# Fitting a helical minibinder to HB

A protein surface that mixes nonpolar and charged groups poses two chemical problems. A binder must cover the nonpolar side chains closely, and it must offer new partners to any polar groups it shields from water. The site considered here, on HB from Eubacteriales, spreads such a mixture across helix, strand and loop.

Target sequence: MNKKEYIAATAEKTDGISKATVEEVLKAFTETITEGLIKGERIPIVGLGAFETADVEERIGKNPKTGQPVNIPAHRKPKFKISKTLKELVRNPISFS

Starting binder, 63 residues: SDEDEEIEKLAKELIEVAEKSGNPSLVRLARYFLAVILSMNDKEIQKKGIKKMIKIIKKDAKS

Modelled complex:
Amino acid sequence: MNKKEYIAATAEKTDGISKATVEEVLKAFTETITEGLIKGERIPIVGLGAFETADVEERIGKNPKTGQPVNIPAHRKPKFKISKTLKELVRNPISFS
Amino acid sequence: SDEDEEIEKLAKELIEVAEKSGNPSLVRLARYFLAVILSMNDKEIQKKGIKKMIKIIKKDAKS
């Protein structure tokens, strides 16, 4: 399913919200989540899971060009934790009615 | 606080604009987006996101 198909399918699940409005809402939603993650927010998405950040500790890596050690500083990375309910629905779809 | 009052005013405006559209799906959309935004702690992100959604819903109502 590509972006165009997703927007159309989402609009069809509404009572007459246009595809153009759906696209603008999705853009605003994505931007808000991105800005929140940059600030370290945890953002629950009801029914799906939550966006959060994880701390990655400083470590010694390897320069791929030279093979020599390189210090990789501590940093944060974004992640998405899928809800237990969604994992179960995908695993056992017949239990969903 | 003054920021919390501003956010409350913006949240009320968002719901009011959605309700004036007469489209129940826009009301549900506005309430869902608001719930996500209000779960955050950064006040500037909250204000920016609510203002953007108000603008989108107003634009939809004009067309």

None of these binders has been made or assayed, and all structures and outcomes are computed.

At the start, the binder's second and third helices lie against target Val25, Phe29 and Thr32. One end of the helical pair meets target Asp15, Ile17 and Thr21, and the loop joining the helices meets target Lys39 and Glu41. Each design is compared with the template, the best design so far. Target residues are always labelled as such, and all others belong to the binder.

## 1. Asp60 to Glu

Changing Asp60 to Glu is predicted to be beneficial. From the third helix, Asp60 touches and hydrogen bonds to target Thr21. Glutamate keeps these contacts, rests against target Ile17, and hydrogen bonds to the backbone and side chain of target Ser18. Its extra methylene probably brings the carboxylate within reach of that loop. Although Val36 loses contact with target Phe29, this design becomes the template.

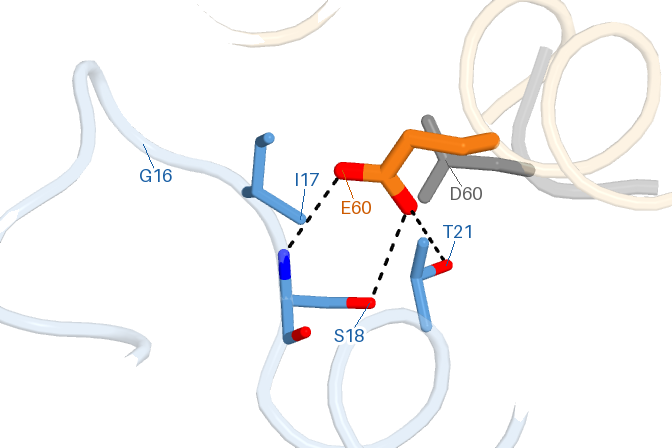
Asp60 to Glu, with the old side chain in gray, the new one in orange, and target Ile17, Ser18 and Thr21 in blue. Dashes in these pictures mark polar contacts in a single prediction; only those that persist from model to model count as bonds in the text.

## 2. Lys48 to Arg

Lys48 to Arg is predicted to be neutral. Either side chain forms a salt bridge from the third helix to target Glu35, so the two cations appear interchangeable. The template keeps lysine.

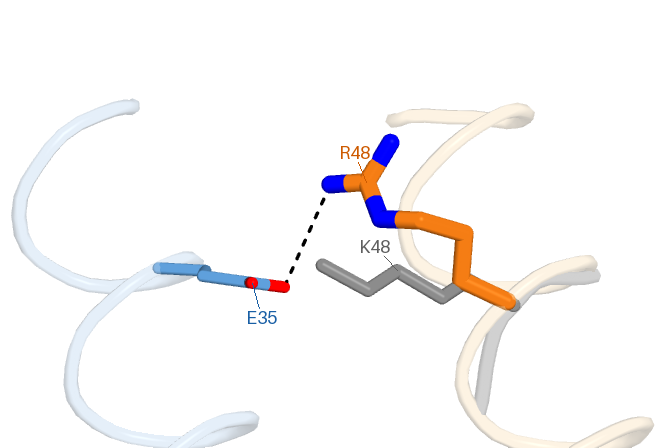
Lys48 to Arg beside target Glu35.

## 3. Phe33 to Asn and Ile56 to Val

With Phe33 to Asn and Ile56 to Val, predicted affinity falls sharply. In the template, Phe33 on the second helix meets target Phe29, while Ile56 on the third meets target Glu24 and Val25. The variant cannot be placed reliably on the target. Putting a small amide where an aromatic ring covered nonpolar surface is a plausible cause, but the two effects cannot be separated. Neither substitution is kept.

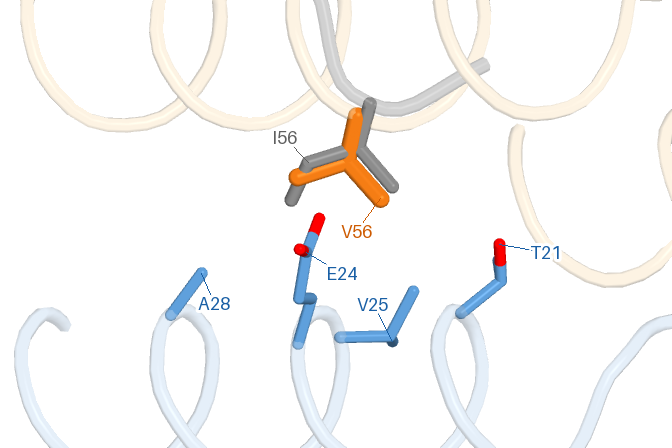
Ile56 to Val near target Glu24, Val25 and Ala28.

## 4. Ser39 to Met

Ser39 to Met is expected to reduce affinity. Serine, at the end of the second helix, only grazes target Pro44. Methionine lies against it more fully, and Pro24 gains contact with target Asp15. These added contacts do not explain the loss. Ser39 stays.

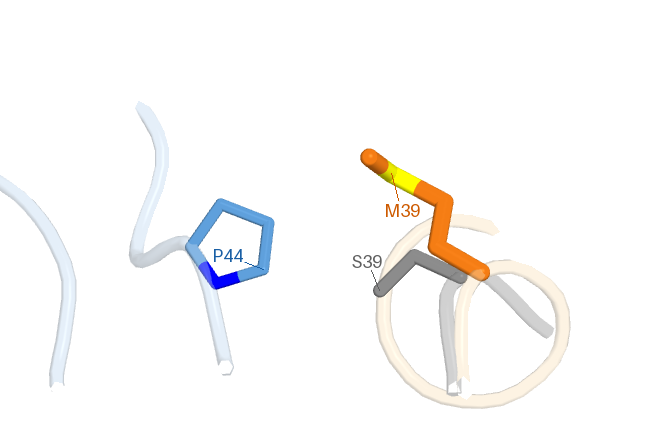
Ser39 to Met next to target Pro44.

## 5. Tyr32 to Asp and Glu60 to Met

Combining Tyr32 to Asp with Glu60 to Met is predicted to be strongly deleterious. The pair removes a second-helix ring that touches target Phe29 and Val46, along with the carboxylate that bonds to target Ser18 and Thr21. No dependable model of the complex emerges, and either loss could contribute. The template is unchanged.

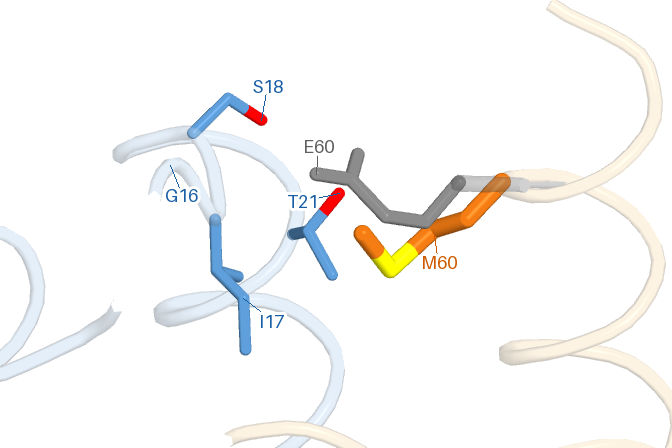
Glu60 to Met near target Ile17, Ser18 and Thr21.

## 6. Ile56 to Ala

Ile56 to Ala leaves predicted affinity about the same. Alanine still touches target Glu24 and Val25, suggesting that bulk is unnecessary here. Elsewhere, gains and losses may offset each other: Lys52 gains a salt bridge to target Glu35, for example, while Arg28 loses its bridge to target Asp15. This tolerance makes Phe33 to Asn the likelier cause in design 3, without proving it. Ile56 is retained.

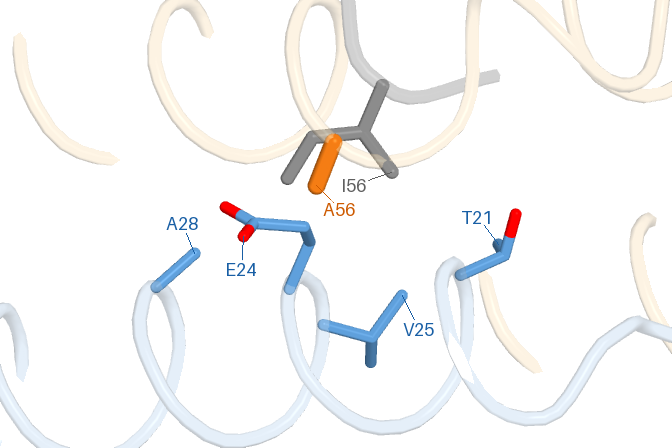
Ile56 to Ala opposite target Glu24, Val25 and Ala28.

## 7. Asn23 to Arg and Met53 to Val

Asn23 to Arg together with Met53 to Val is expected to reduce affinity greatly. In the loop before the second helix, Asn23 hydrogen bonds to the backbone of target Asp15, whereas arginine bonds to that of target Gly16. On the third helix, Met53 reaches target Val25, but the shorter valine makes no lasting contact. Ile37 also loses target Thr32, among other shifts. Poorer nonpolar packing and a disturbed loop are both possible causes, and the pair is dropped.

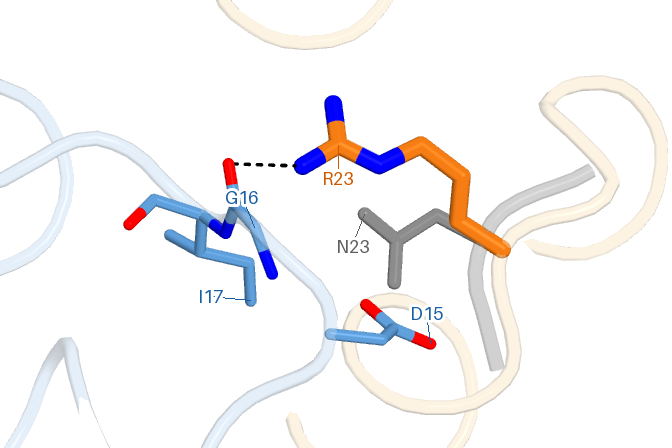
Asn23 to Arg beside target Asp15, Gly16 and Ile17.

## 8. Arg28 to Tyr and Asp42 to Glu

When Arg28 to Tyr accompanies Asp42 to Glu, predicted affinity falls. On the second helix, tyrosine gives up the salt bridge to target Asp15 and finds no stable replacement. In the connecting loop, Glu42 keeps the backbone hydrogen bond to target Glu41 but brings its negative charge near that acid. It also touches target Lys39 without the salt bridge that Asp42 made. Either electrostatic change could be costly, and neither substitution is adopted.

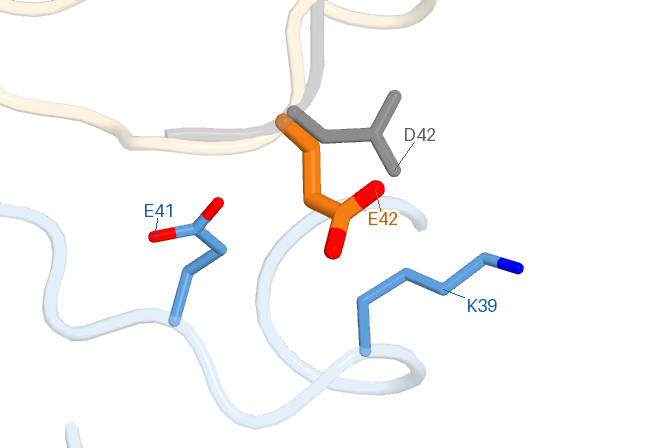
Asp42 to Glu with target Lys39 and Glu41.

## 9. Glu60 to Ile

Glu60 to Ile is predicted to be highly deleterious, and the binder's placement becomes uncertain. The branched hydrocarbon side chain cannot replace glutamate's hydrogen bonds to target Ser18 and Thr21, and its shape may also fit poorly. Since no other substitution is present, the loss traces to position 60. Glutamate stays.

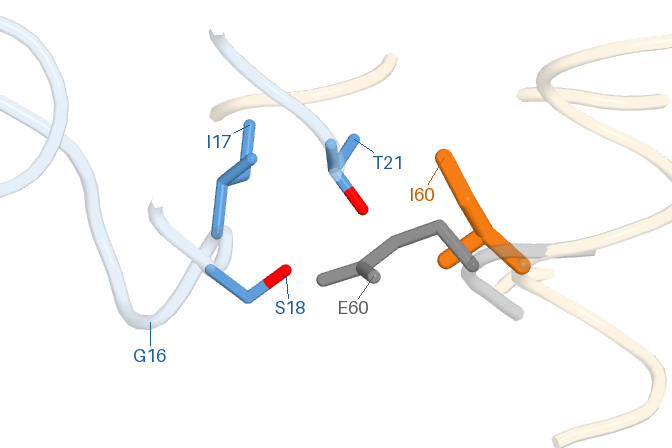
Glu60 to Ile near target Ile17, Ser18 and Thr21.

## 10. Ser25 to Arg

With Ser25 to Arg, predicted affinity drops steeply. Ser25, near the start of the second helix, nestles against target Thr14, Asp15 and Ile17, and hydrogen bonds to the aspartate's backbone and side chain. The variant has no convincing bound arrangement. Although arginine could in principle pair with an aspartate, it is probably too large to reproduce this close fit. The template keeps serine.

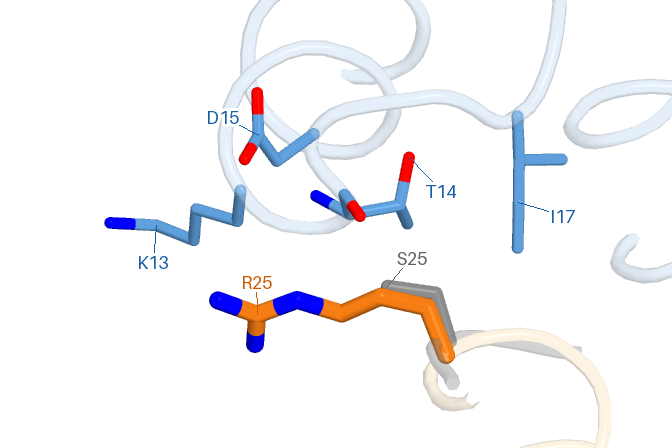
Ser25 to Arg beside target Thr14, Asp15 and Ile17.

## 11. Leu29 to Ile

Leu29 to Ile is expected to enhance affinity. Both isomers reach from the second helix to target Val25, so the contacts alone do not explain the gain. Branching nearer the backbone may suit this nonpolar surface better. Ile29 joins Glu60 in the template.

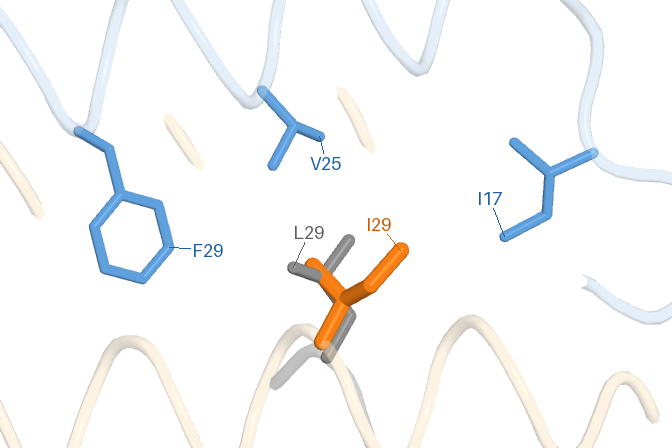
Leu29 to Ile among target Ile17, Val25 and Phe29.

## 12. Lys48 to Arg

On the new template, Lys48 to Arg has no clear effect on predicted affinity. The salt bridge to target Glu35 persists, and the substitution is not carried forward.

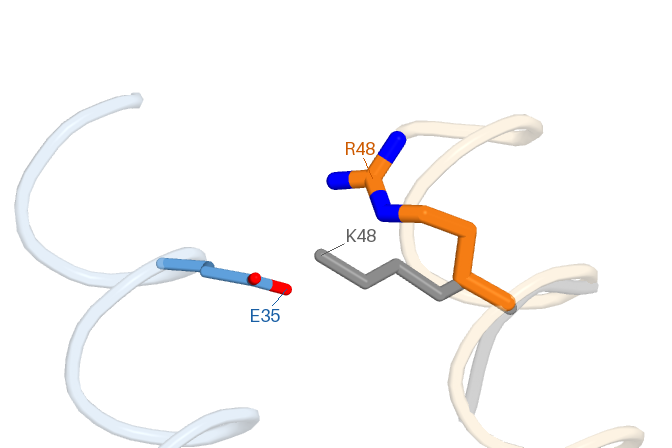
Lys48 to Arg facing target Glu35.

## 13. Pro24 to Asp and Lys48 to Arg

Pairing Pro24 to Asp with Lys48 to Arg is predicted to be neutral. Pro24, which opens the second helix, only brushes target Asp15. Aspartate puts a like charge near that residue, perhaps with enough water around it to soften the repulsion. Arg48 preserves the bridge to target Glu35. The template stands.

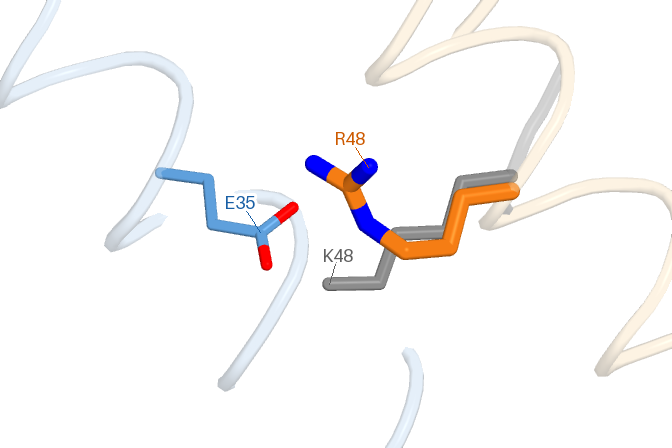
Lys48 to Arg near target Glu35.

## 14. Ser25 to Met

Ser25 to Met is predicted to be severely deleterious. Methionine still touches target Thr14 and Ile17 but loses the hydrogen bonds to target Asp15, and Arg28 loses its salt bridge there too. A new contact between Phe33 and target Ala28 does not compensate. Taken with design 10, this suggests that position 25 needs a small hydrogen-bonding side chain. Serine remains.

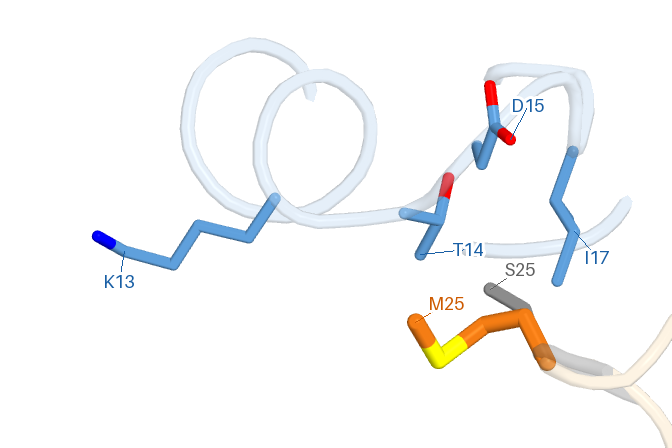
Ser25 to Met alongside target Thr14, Asp15 and Ile17.

## 15. Asn23 to Ser and Tyr32 to Glu

With Asn23 to Ser and Tyr32 to Glu, predicted affinity rises. Ser23 hydrogen bonds to the side chain of target Asp15, where asparagine used the backbone. Tyr32 lay against target Phe29 and bonded to the backbone of target Val46, whereas glutamate only skims the phenylalanine.

Nearby, Phe33 gains contact with target Ala28 and Thr32, and Val36 with target Ile45, although Arg28 loses its bridge to target Asp15. The second helix may settle more snugly, but neither substitution can be credited alone. Both enter the template.

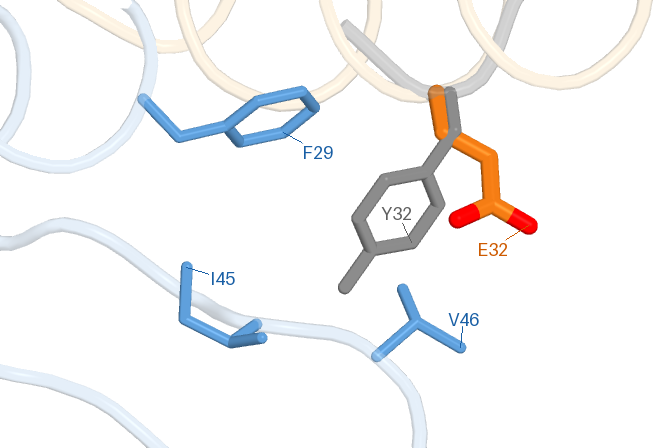
Tyr32 to Glu near target Phe29, Ile45 and Val46.

## 16. Lys48 to Arg

In this background, Lys48 to Arg is again expected to leave affinity about level. Arginine pairs with target Glu35 as lysine does, and its broader charged group seems to add nothing. Lysine is kept.

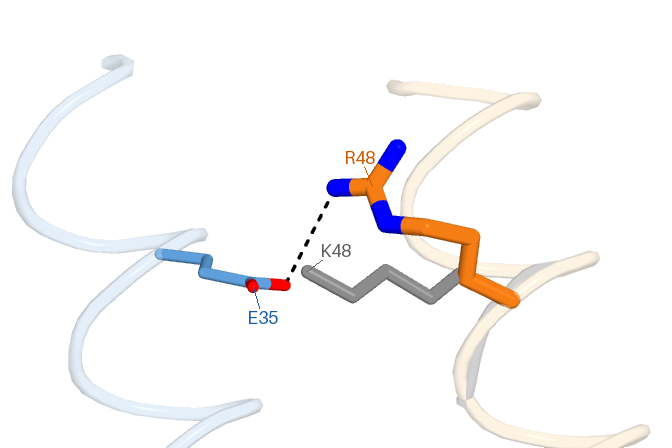
Lys48 to Arg opposite target Glu35.

## 17. Ser63 to Gln

Ser63 to Gln is predicted to be neutral. The C-terminal serine has no persistent target contact, and glutamine only just reaches target Ser18, probably too lightly to matter. The template is unchanged.

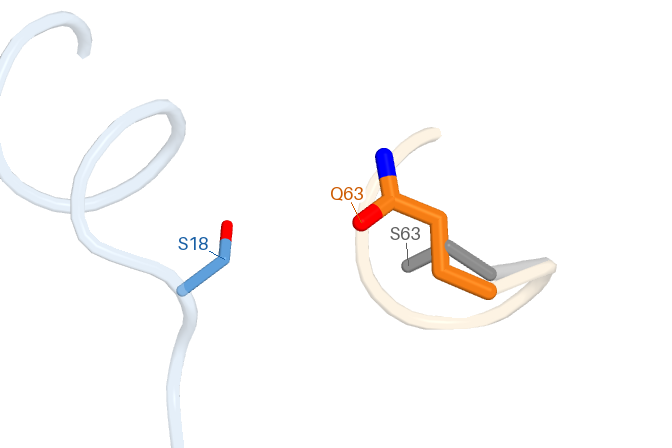
Ser63 to Gln near target Ser18.

## 18. Lys62 to Ala

After Lys62 to Ala, predicted affinity holds steady. Neither side chain engages the target from this end of the third helix, which likely explains the tolerance. Lys62 stays.

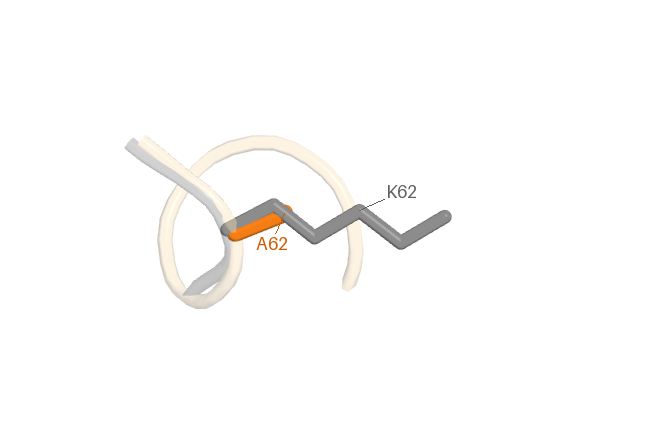
Lys62 to Ala, with no target residue close enough to show.

## 19. Asn41 to Lys and Glu60 to Phe

Asn41 to Lys with Glu60 to Phe is expected to reduce affinity. In the connecting loop, Lys41 keeps the backbone hydrogen bond to target Glu41 but loses the one made by asparagine's side chain. Phe60 covers target Ile17 and Thr21 without glutamate's hydrogen bonds. Ser25 also loses packing against target Asp15, and Phe33 against target Ala28. The ring's retained packing may explain why the decline is milder than with Ile60, though the paired substitutions cannot be disentangled. Neither is kept.

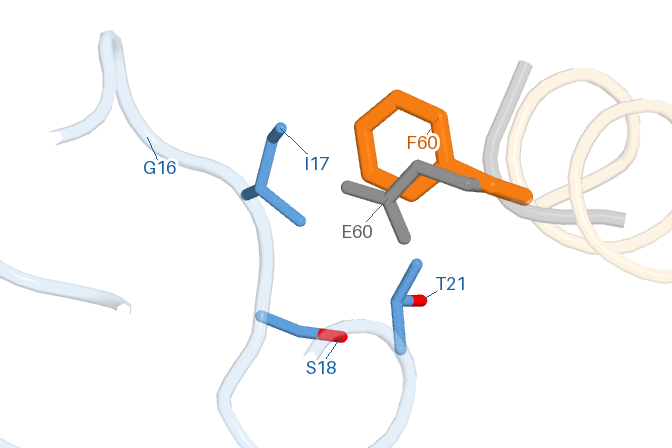
Glu60 to Phe beside target Ile17, Ser18 and Thr21.

## The resulting binder

Design 15 is the best overall, carrying Asn23 to Ser, Leu29 to Ile, Tyr32 to Glu and Asp60 to Glu. Its predicted affinity is far above that of the starting binder, and its interface is modelled with confidence.

Final sequence: SDEDEEIEKLAKELIEVAEKSGSPSLVRIAREFLAVILSMNDKEIQKKGIKKMIKIIKKEAKS

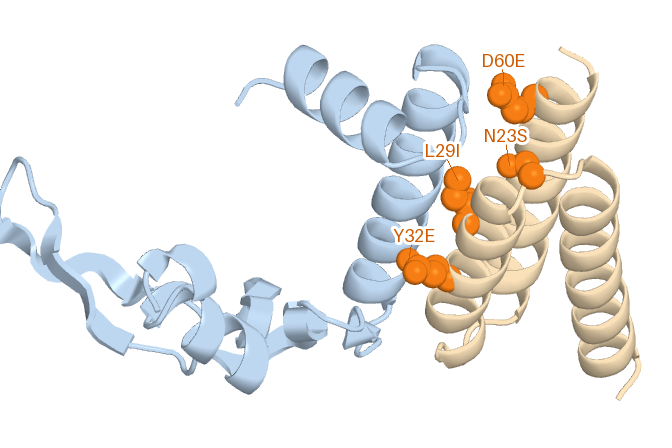
The whole final complex, with the target in pale blue, the binder in pale orange, and side chains that differ from the start as orange spheres.

## What this target wants from a binder

The predictions favor a nonpolar center, in which Ile29, Phe33, Val36, Ile37, Met40 and Met53 cover the surface around target Val25, Phe29, Thr32, Ile43 and Ile45. Isoleucine is preferred to leucine at position 29. Shrinking Phe33 or Met53 looks risky, though each was changed only as part of a pair.

The clearest preferences lie along target Thr14 to Thr21, where the models favor polar side chains of a particular length: a small serine at position 25 for target Asp15, and a glutamate at position 60 to reach target Ser18 and Thr21. Ser23 and Glu32 are favored in combination. At the other end, paired substitutions support keeping Asn41 and Asp42 against target Glu41 and Lys39, while either lysine or arginine at position 48 suits target Glu35. Positions 24, 56, 62 and 63 show some latitude.

The predictions argue against long side chains at position 25, nonpolar ones at position 60 and methionine at position 39. Above all, they disfavor giving up a close-fitting hydrogen bond partner for hydrophobic bulk.